The target is a response regulator from Magnetobacterium, with a CheY-like receiver domain and a winged-helix DNA-binding domain, of which the sequence shown may be only one part: MDKKENMLKIKQSLTLLYVEDETMVKEASLKSLRRRFKEVYTANDGKEGLELYKKYKPDIVLTDILMPIHNGLEMIKQIREIDKNVPIVVITALTESIYLKQSKEFSIQGYLVKPLNEEQFLKLLYNLSLDLINYGND
The binder is a nanobody of 113 residues, and its starting sequence is: DVQLQASGGGSVQAGGSLRLSCVASQNISNFFSVGWYRQVPGSQRERVALIVKGRTIYAGSVEGRFTISRDNAKNSIYLQMNNLKPEDSAVYYCRALLYDIYWGQGTQVTVSS

Predicted structure:
């Protein structure tokens, strides 16, 4: 199946939760994400993110882990109590091994360092999406 | 970086069986997906079997004949191939997704009629 056909299936079926507290960073990515996914839900902090996760059960979660009010790691812990399998991608300015180790303990499917390399970011999302849409629609 | 080493390929007559193995350089329990793909010269790699979100998914052409499995204690992924047909002849690649996609080097399967 070629890339165009896969991208159409992704756009028709998959939803994304994007949790980011910096408005300009979030808006820079949203246009591209909304072009590629059926729906992109946005949240400004981990509390709002968790509420949207529970309400919409998005297929992929994108989150920053350091946010002033409710950090992304706390949100991830709570999501993992509900769903062990939803792919979660972490975006952060932090490169310290301690945060990476904690992210692995919560079964994180991606770890992207700010400032985002757009090619790497979209490639990771595409790879996760391919496995989710899989030609048998699981 | 994850390294995958595939083995178990070979030549068999139609109707025969082979078991492919793939060993990962690190713990595979956290991988989002693990799978087997195959490629004939001049074609793109195609999915044969995938474990994703705890479920197994097969290409229609191999369903009922092939079985994917994983052994997290041995960091290994397997493909049991039964009732092999000449059209199953290909280079088989194991694949894993954790942060990025990782591929094994491939193992040749040749099925003679």
């Amino acid at each position: 199946m070629d890339k165009k056909e896969n991208m159409l299936k992704i756009k028709q079926s998959l939803t994304l939760l994007y949790v980011e507290d910096e408005t300009m960073v979030k808006e820079a990515s949203l246009k591209s994400l909304r072009r590629r996914f059926k729906e992109v839900y946005t949240a400004n902090d981990g509390k709002e993110g968790l509420e949207l996760y529970k309400k919409y059960k998005p297929d992929i979660v994108l989150t920053d882990i350091l946010m002033p009010i409710h950090n992304g790691l706390e949100m991830i812990k709570q999501i993992r109590e509900i769903d062990k399998n939803v792919p979660i991608v972490v975006i952060t300015a932090l490169t310290e091994s301690i945060y990476l180790k904690q992210s692995k303990e919560f079964s994180i499917q991606g770890y992207l360092v700010k400032p985002l390399n757009e090619e790497q970011f979209l490639k990771l999302l595409y790879n996760l999406s391919l496995d989710l849409i899989n030609y048998g629609n699981d | 970086d994850v390294q995958l080493q595939a083995s178990g390929g070979g030549s068999v007559q139609a109707g025969g069986s082979l078991r492919l193995s793939c060993v990962a350089s690190q713990n595979i329990s956290n991988f989002f997906s693990v799978g087997w793909y195959r490629q004939v010269p001049g074609s793109q790699r195609e999915r044969v079997a995938l474990i994703v979100k705890g479920r197994t998914i097969y290409a229609g052409s191999v369903e009922g004949r092939f079985t994917i499995s994983r052994d997290n204690a041995k960091n290994s992924i397997y493909l049991q191939m039964n009732n092999l047909k000449p059209e199953d002849s290909a280079v088989y690649y194991c694949r894993a997704l954790l942060y990025d996609i990782y591929w094994g080097q491939g193992t040749q399967v040749t099925v003679s009629s």

Residues in both chains are numbered sequentially as shown. Every structure here is a computed model and every verdict on binding is inferred from such models; nothing has been measured.

The site on the target combines a greasy patch with charged and polar surroundings. Pro87, Ile88 and Val89 lie beside the loop residues Gln109 and Gly110, while Leu124, Leu128, Asp131 and Leu132 come from helices. In the starting model, the binder's Phe32, in CDR1, rests against Pro87, Gln109, Leu128, Asp131 and Leu132. Its CDR3 supplies Arg95, paired with the target's Asp131, Leu97 against Asn127 and Leu128, and Asp100, paired with Lys123. Each design below changes one or two residues of the best design so far, which at first is the starting one.

The first mutation is Y99N, in CDR3. The Y99N design should bind the target more tightly than the best design so far. Tyr99 lies against the target's Gln109 and Gly110 and shares a backbone-to-backbone hydrogen bond with Gln109. Asn99 keeps that bond, and its side chain adds one to the backbone of Tyr111. A small polar side chain probably suits this polar loop edge better than a bulky ring. Y99N is carried forward.

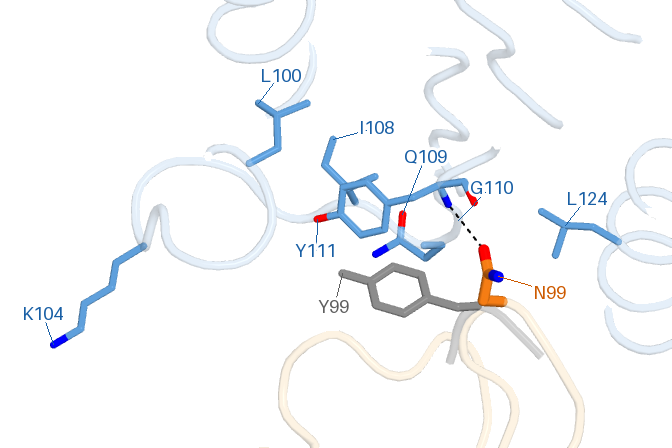
Close-up of Y99N, with the old side chain in gray, the new one in orange and target residues, including Gln109, Gly110 and Tyr111, in blue. The close-ups each come from a single predicted structure, whose polar contacts are dashed; some don't hold up in repeat predictions, and the text doesn't count them.

The next mutation is F32T, in CDR1. F32T likely makes the binder, relative to the best design so far, a much looser binder. Phe32 covers Pro87, Gln109, Leu128, Asp131 and Leu132, whereas Thr32 reaches only Gln109 and Leu128. The backbone bond between Asn99 and the target's Gln109 also disappears. Threonine is probably too small to fill the space of an aromatic ring. Phe32 stays.

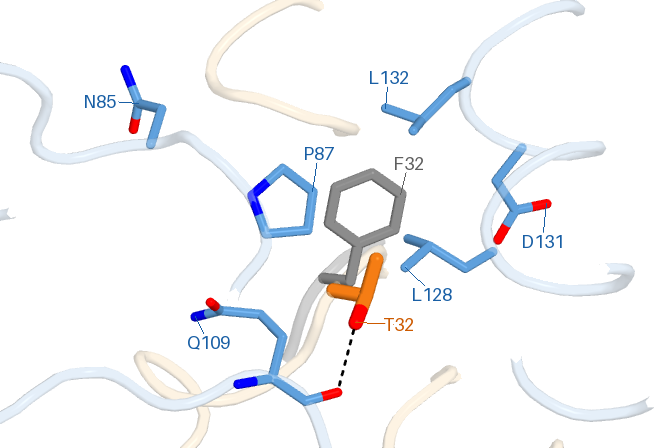
Close-up of F32T, with target residues including Pro87, Gln109, Leu128 and Leu132.

N30S/K53E changes one residue in CDR1 and one in CDR2. The binder bearing N30S/K53E is predicted to outperform the best design so far. Residue 30 trades a backbone hydrogen bond to the target's Gln109 for a backbone-to-backbone one with Gly110. Lys53 lies against Asn85, Leu132 and Tyr135; Glu53 lies against Pro87 and Leu132. The binder also settles differently, so that Phe32 leaves Asp131 and Leu132 and now meets Pro87, Ile88, Val89, Gln109, Gly110, Leu124 and Leu128. That more nonpolar setting for the ring may explain the gain, but the two mutations can't be credited separately. Both are carried forward.

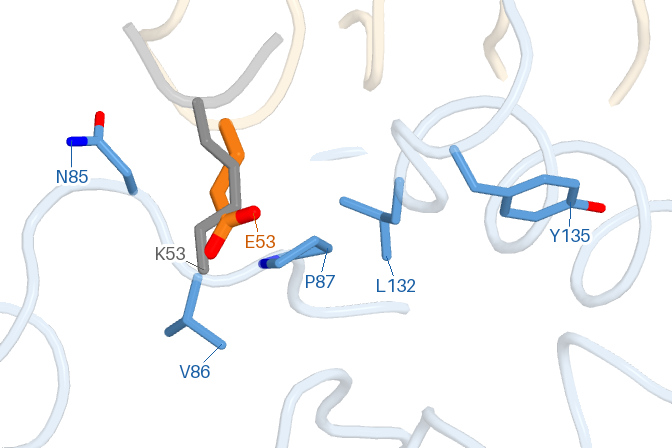
Close-up of K53E, with target residues including Asn85, Pro87, Leu132 and Tyr135.

N27D/Y58N pairs a CDR1 mutation with one in CDR2. The N27D/Y58N design should bind the target less tightly than the best design so far. Asn27 only brushes the target's Lys104, while Asp27 forms a salt bridge with it, as opposite charges allow. Residue 58 has no lasting contact with the target before or after. Ser30 loses its bond with Gly110, and Phe32 loses Ile88. One possible reading is that a new charge pair at the rim doesn't repay those losses. Neither mutation is kept.

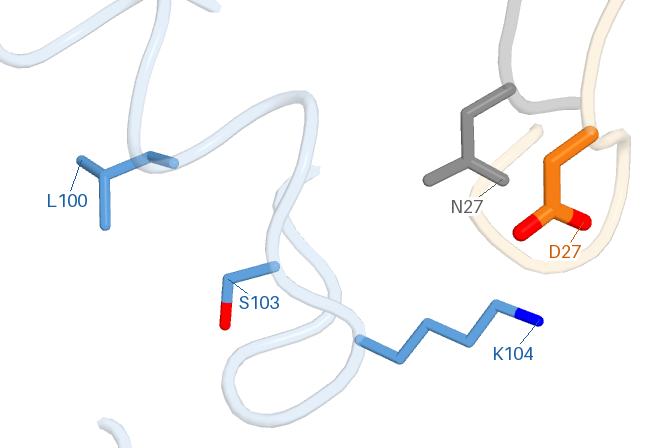
Close-up of N27D, with the target's Leu100, Ser103 and Lys104.

G54Q sits in CDR2. G54Q likely makes the binder, relative to the best design so far, a much looser binder. Gly54 lies at the edge of the target's Asn85, and Gln54 gains only a glancing approach to Lys84 as well. Meanwhile Ser30 loses its bond with Gly110, Phe32 loses Ile88 and Glu53 loses Leu132. The larger side chain may crowd a spot that suits glycine. Gly54 stays.

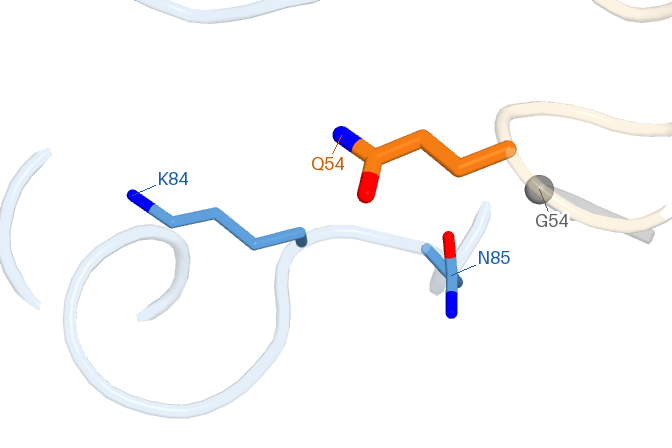
Close-up of G54Q, with the target's Lys84 and Asn85.

F32W/E53D enlarges the CDR1 ring and shortens the CDR2 acid. The binder bearing F32W/E53D is predicted to underperform the best design so far by a wide margin. Trp32 touches the same seven target residues as Phe32, so contacts alone don't explain the drop there. Asp53 keeps Leu132 but loses Pro87, and Ser30 loses its bond with Gly110. Tryptophan's extra bulk may fit poorly, though the shorter acid could share the blame. Neither mutation is kept.

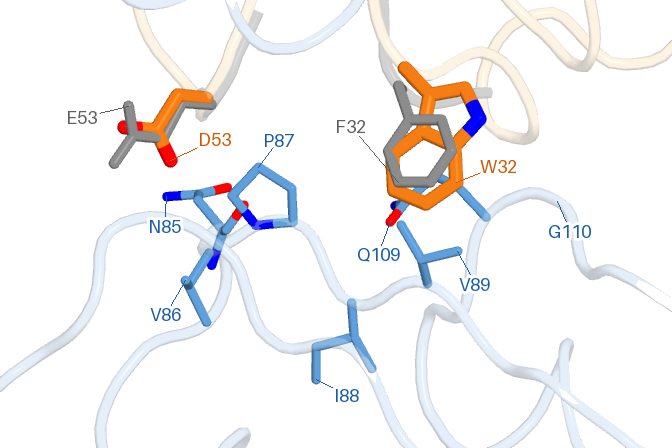
Close-up of F32W and E53D, with target residues including Pro87, Ile88, Val89, Gln109 and Gly110.

F32T/L98V joins a CDR1 mutation to one in CDR3. The F32T/L98V design should bind the target far less tightly than the best design so far. Thr32 retains only Leu128 of the seven residues Phe32 meets, and Val98 stays as peripheral as Leu98. The binder shifts: Glu53 gains a salt bridge with the target's Arg80 but leaves Leu132, and Ser30 loses Gly110. The lost aromatic surface is the likelier cause, though the pair doesn't prove it. Neither mutation is kept.

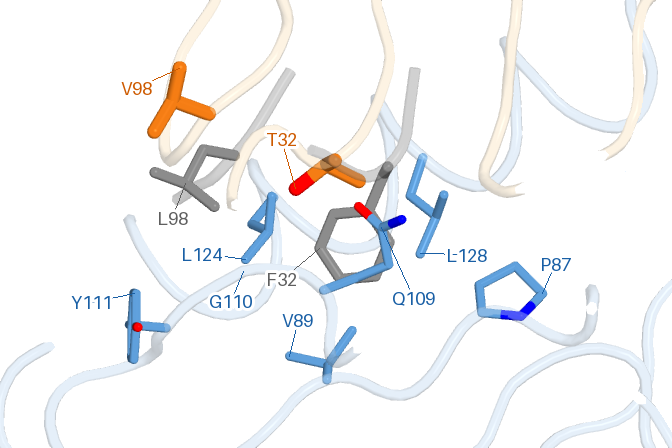
Close-up of F32T and L98V, with target residues including Pro87, Val89, Gln109, Leu124 and Leu128.

F32S/V52I again pairs CDR1 with CDR2. F32S/V52I likely makes the binder, relative to the best design so far, a much looser binder. Ser32 touches only Gln109. Ile52 keeps Val52's contact with the target's Asp131 and adds Leu132, while Asn99 bonds to the backbone of Tyr111. Serine is small and polar, so it probably leaves the greasy patch largely uncovered, and the gains elsewhere don't appear to compensate. Neither mutation is kept.

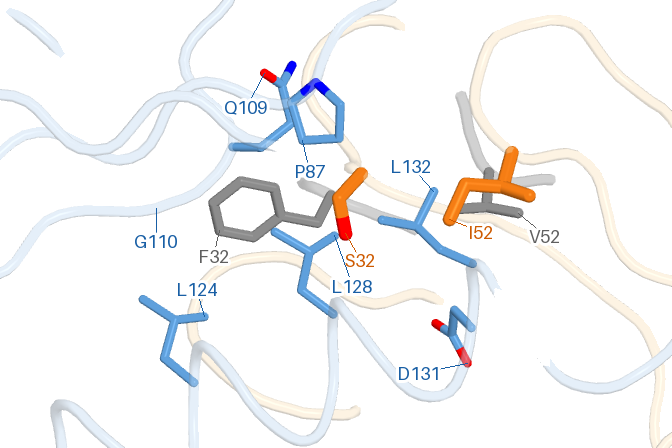
Close-up of F32S and V52I, with target residues including Pro87, Gln109, Leu124, Leu128, Asp131 and Leu132.

F31Q alters the CDR1 residue just before Phe32. The binder bearing F31Q is predicted to underperform the best design so far by a wide margin. Both Phe31 and Gln31 make only marginal contact with the target's Gln109. Ser30 loses its bond with Gly110 and Glu53 loses Leu132, but these changes don't fully account for so large a drop. Phe31 stays.

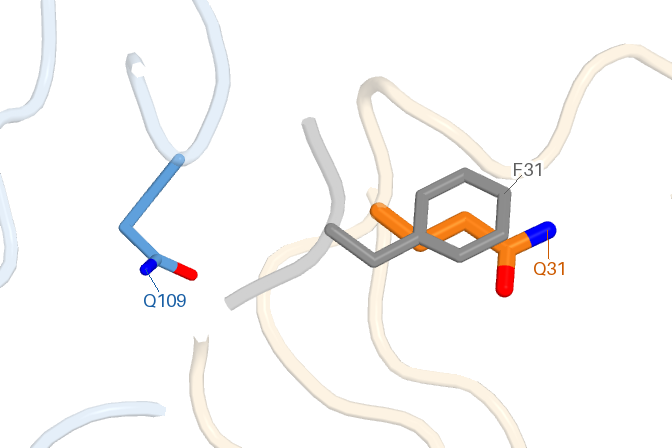
Close-up of F31Q, with the target's Gln109.

Y58R lies in the CDR2 region. The Y58R design should bind the target far less tightly than the best design so far. Neither Tyr58 nor Arg58 has a lasting contact with the target. Phe32 loses Ile88 and Glu53 loses Leu132, yet the contacts leave most of the result unexplained. Tyr58 stays.

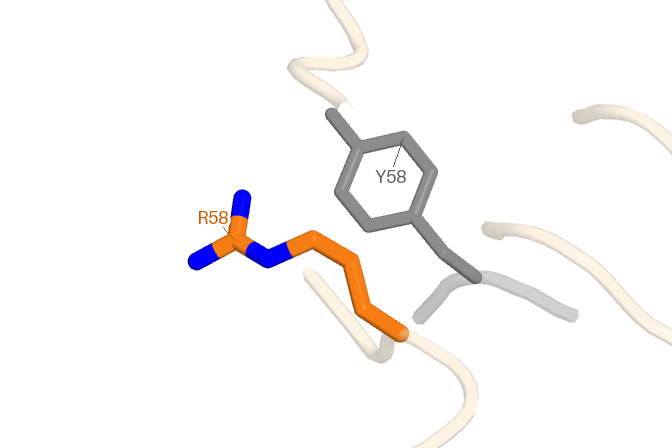
Close-up of Y58R, where no target residue is close enough to be drawn.

S30T/Y58L returns to two positions in CDR1 and CDR2. S30T/Y58L likely makes the binder, relative to the best design so far, a looser binder. Ser30 has its backbone bond with the target's Gly110; Thr30 merely grazes Gln109 and Gly110. Leu58, like Tyr58, stays clear of the target. Glu53 exchanges Leu132 for Gln109, and Phe32 loses Ile88. Threonine's added bulk may disturb the close backbone approach, but Y58L could also contribute. Neither mutation is kept.

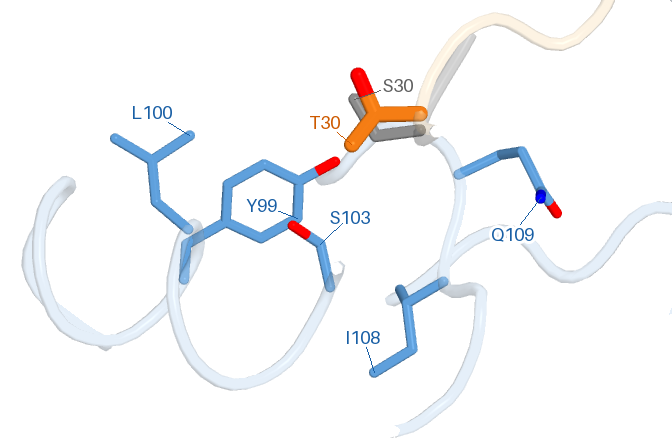
Close-up of S30T, with target residues including Leu100, Ser103, Ile108 and Gln109.

S29H/L97M combines CDR1 and CDR3. The binder bearing S29H/L97M is predicted to underperform the best design so far by a wide margin. His29 loses Ser29's slight contact with the target's Gln109, while Met97 keeps Leu97's contacts with Asn127 and Leu128. The binder shifts, taking Phe32 from Ile88 and Val89 to Asp131 and Leu132, and Ser30 loses Gly110. The ring's less nonpolar surroundings may matter, but the cause can't be assigned to either mutation. Neither is kept.

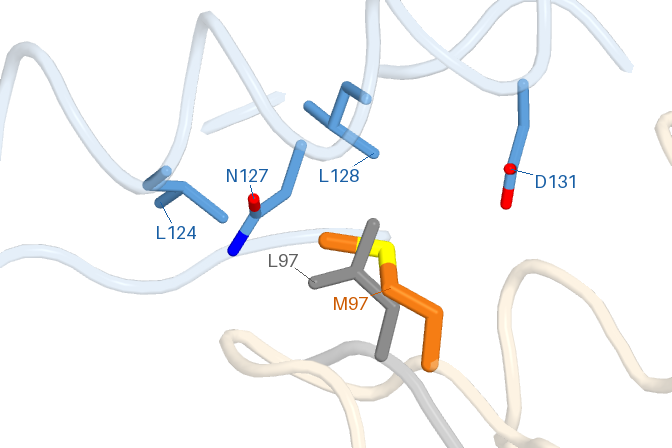
Close-up of L97M, with the target's Leu124, Asn127, Leu128 and Asp131.

L97A/N99D changes two CDR3 residues. The L97A/N99D design should bind the target far less tightly than the best design so far. Leu97 rests on the target's Asn127 and Leu128, and Asn99 lies at the edge of Tyr111, Gln120 and Leu124. The model doesn't place either replacement reliably, so their new contacts can't be read. Alanine offers less nonpolar surface than leucine, which may be part of the reason. Neither mutation is kept.

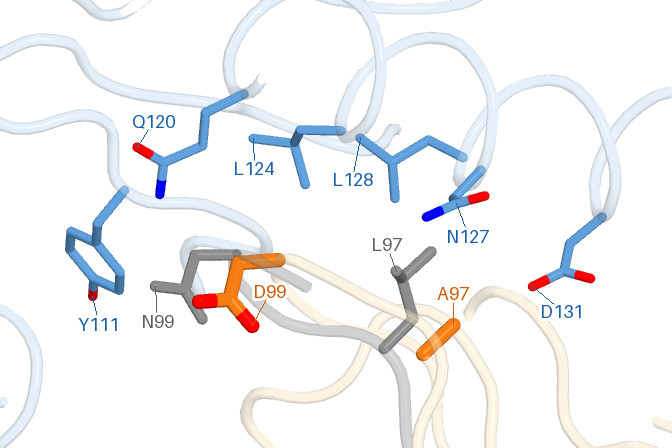
Close-up of L97A and N99D, with target residues including Tyr111, Gln120, Leu124, Asn127 and Leu128.

L97T/L98K puts two more polar side chains in CDR3. L97T/L98K likely makes the binder, relative to the best design so far, a much looser binder. Thr97 gives up Asn127 and Leu128 for a hydrogen bond to the target's Asp131. Lys98 lies loosely by Ile108 and Gln109, where Leu98 skirts Gly110 and Leu124. Phe32 shifts away from Ile88 and Val89, and Ser30 loses Gly110. One new polar bond probably can't replace the lost nonpolar contact. Neither mutation is kept.

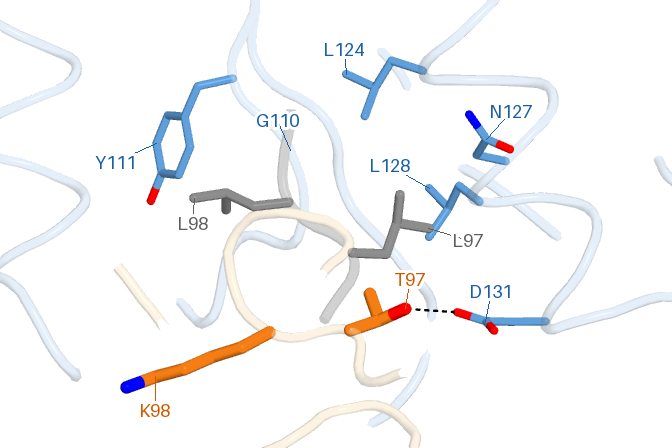
Close-up of L97T and L98K, with target residues including Gly110, Leu124, Asn127, Leu128 and Asp131.

L97F/D100S also falls in CDR3. The binder bearing L97F/D100S is predicted to underperform the best design so far by a wide margin. Phe97 keeps Asn127 and Leu128 and adds Leu124, but Ser100 has no lasting contact, so Asp100's salt bridge with the target's Lys123 is gone. Phe32 again leaves Ile88 and Val89. Losing a charge partner for Lys123 is a plausible reason, though the bulkier Phe97 may contribute. Neither mutation is kept.

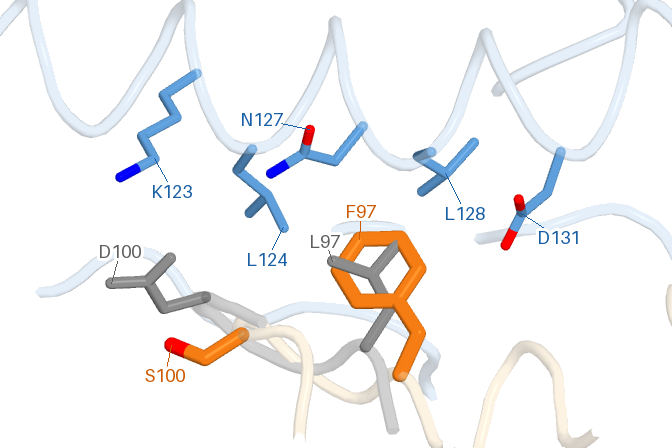
Close-up of L97F and D100S, with the target's Lys123, Leu124, Asn127, Leu128 and Asp131.

S33Q is in CDR1. The S33Q design should bind the target far less tightly than the best design so far. Ser33 hydrogen-bonds to the target's Asp131, whereas Gln33 has no reliably modelled position. Glutamine is also polar, so its greater size is the likelier problem. Ser33 stays.

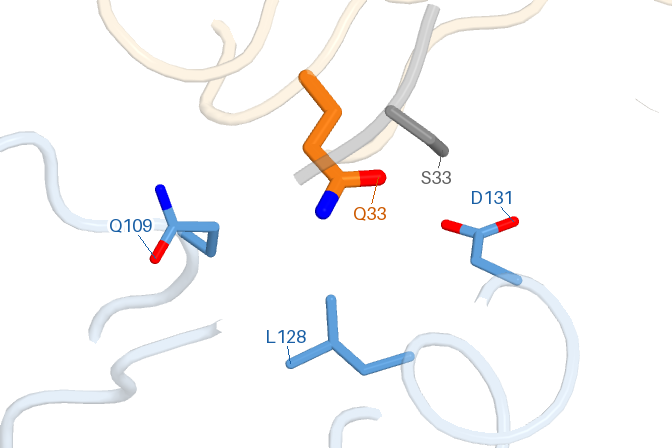
Close-up of S33Q, with the target's Gln109, Leu128 and Asp131.

The overall best is therefore the design carrying Y99N, N30S and K53E, predicted to bind far better than the start, with moderate confidence in its modelled interface: DVQLQASGGGSVQAGGSLRLSCVASQNISSFFSVGWYRQVPGSQRERVALIVEGRTIYAGSVEGRFTISRDNAKNSIYLQMNNLKPEDSAVYYCRALLNDIYWGQGTQVTVSS

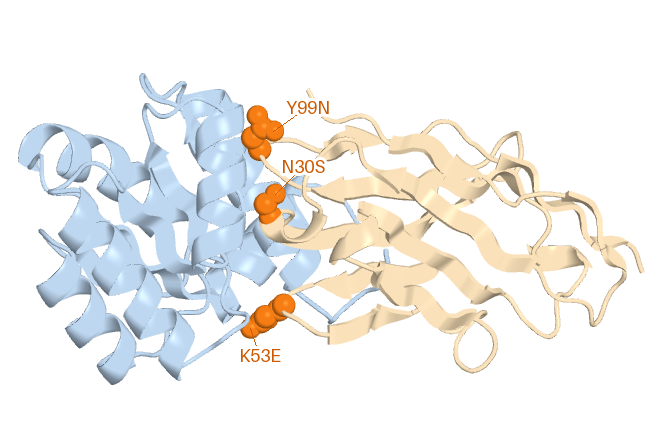
The whole final complex, with the target in pale blue, the binder in pale orange and the side chains that differ from the start as orange spheres.

The predictions favor a binder that sets a phenylalanine at position 32 against the target's Pro87, Ile88, Val89, Leu124 and Leu128. Threonine alone fares far worse there, and serine and tryptophan do so in company with other mutations. Leu97 seems to want to stay a medium-sized nonpolar residue near Asn127 and Leu128, although every replacement came with a second mutation. Around this core, small Ser33 and positively charged Arg95 both engage Asp131, and an acid at position 100 suits Lys123, though its loss was tested only alongside L97F. Position 99 favors asparagine over tyrosine. Ser30 and Glu53 are favored as a pair, with their separate shares unknown. It is best to avoid bulk at positions 33 and 54, and to leave Phe31 and Tyr58 alone even though they contribute little direct contact. A new contact, even a salt bridge, is no guarantee of a better prediction if the rest of the interface loosens.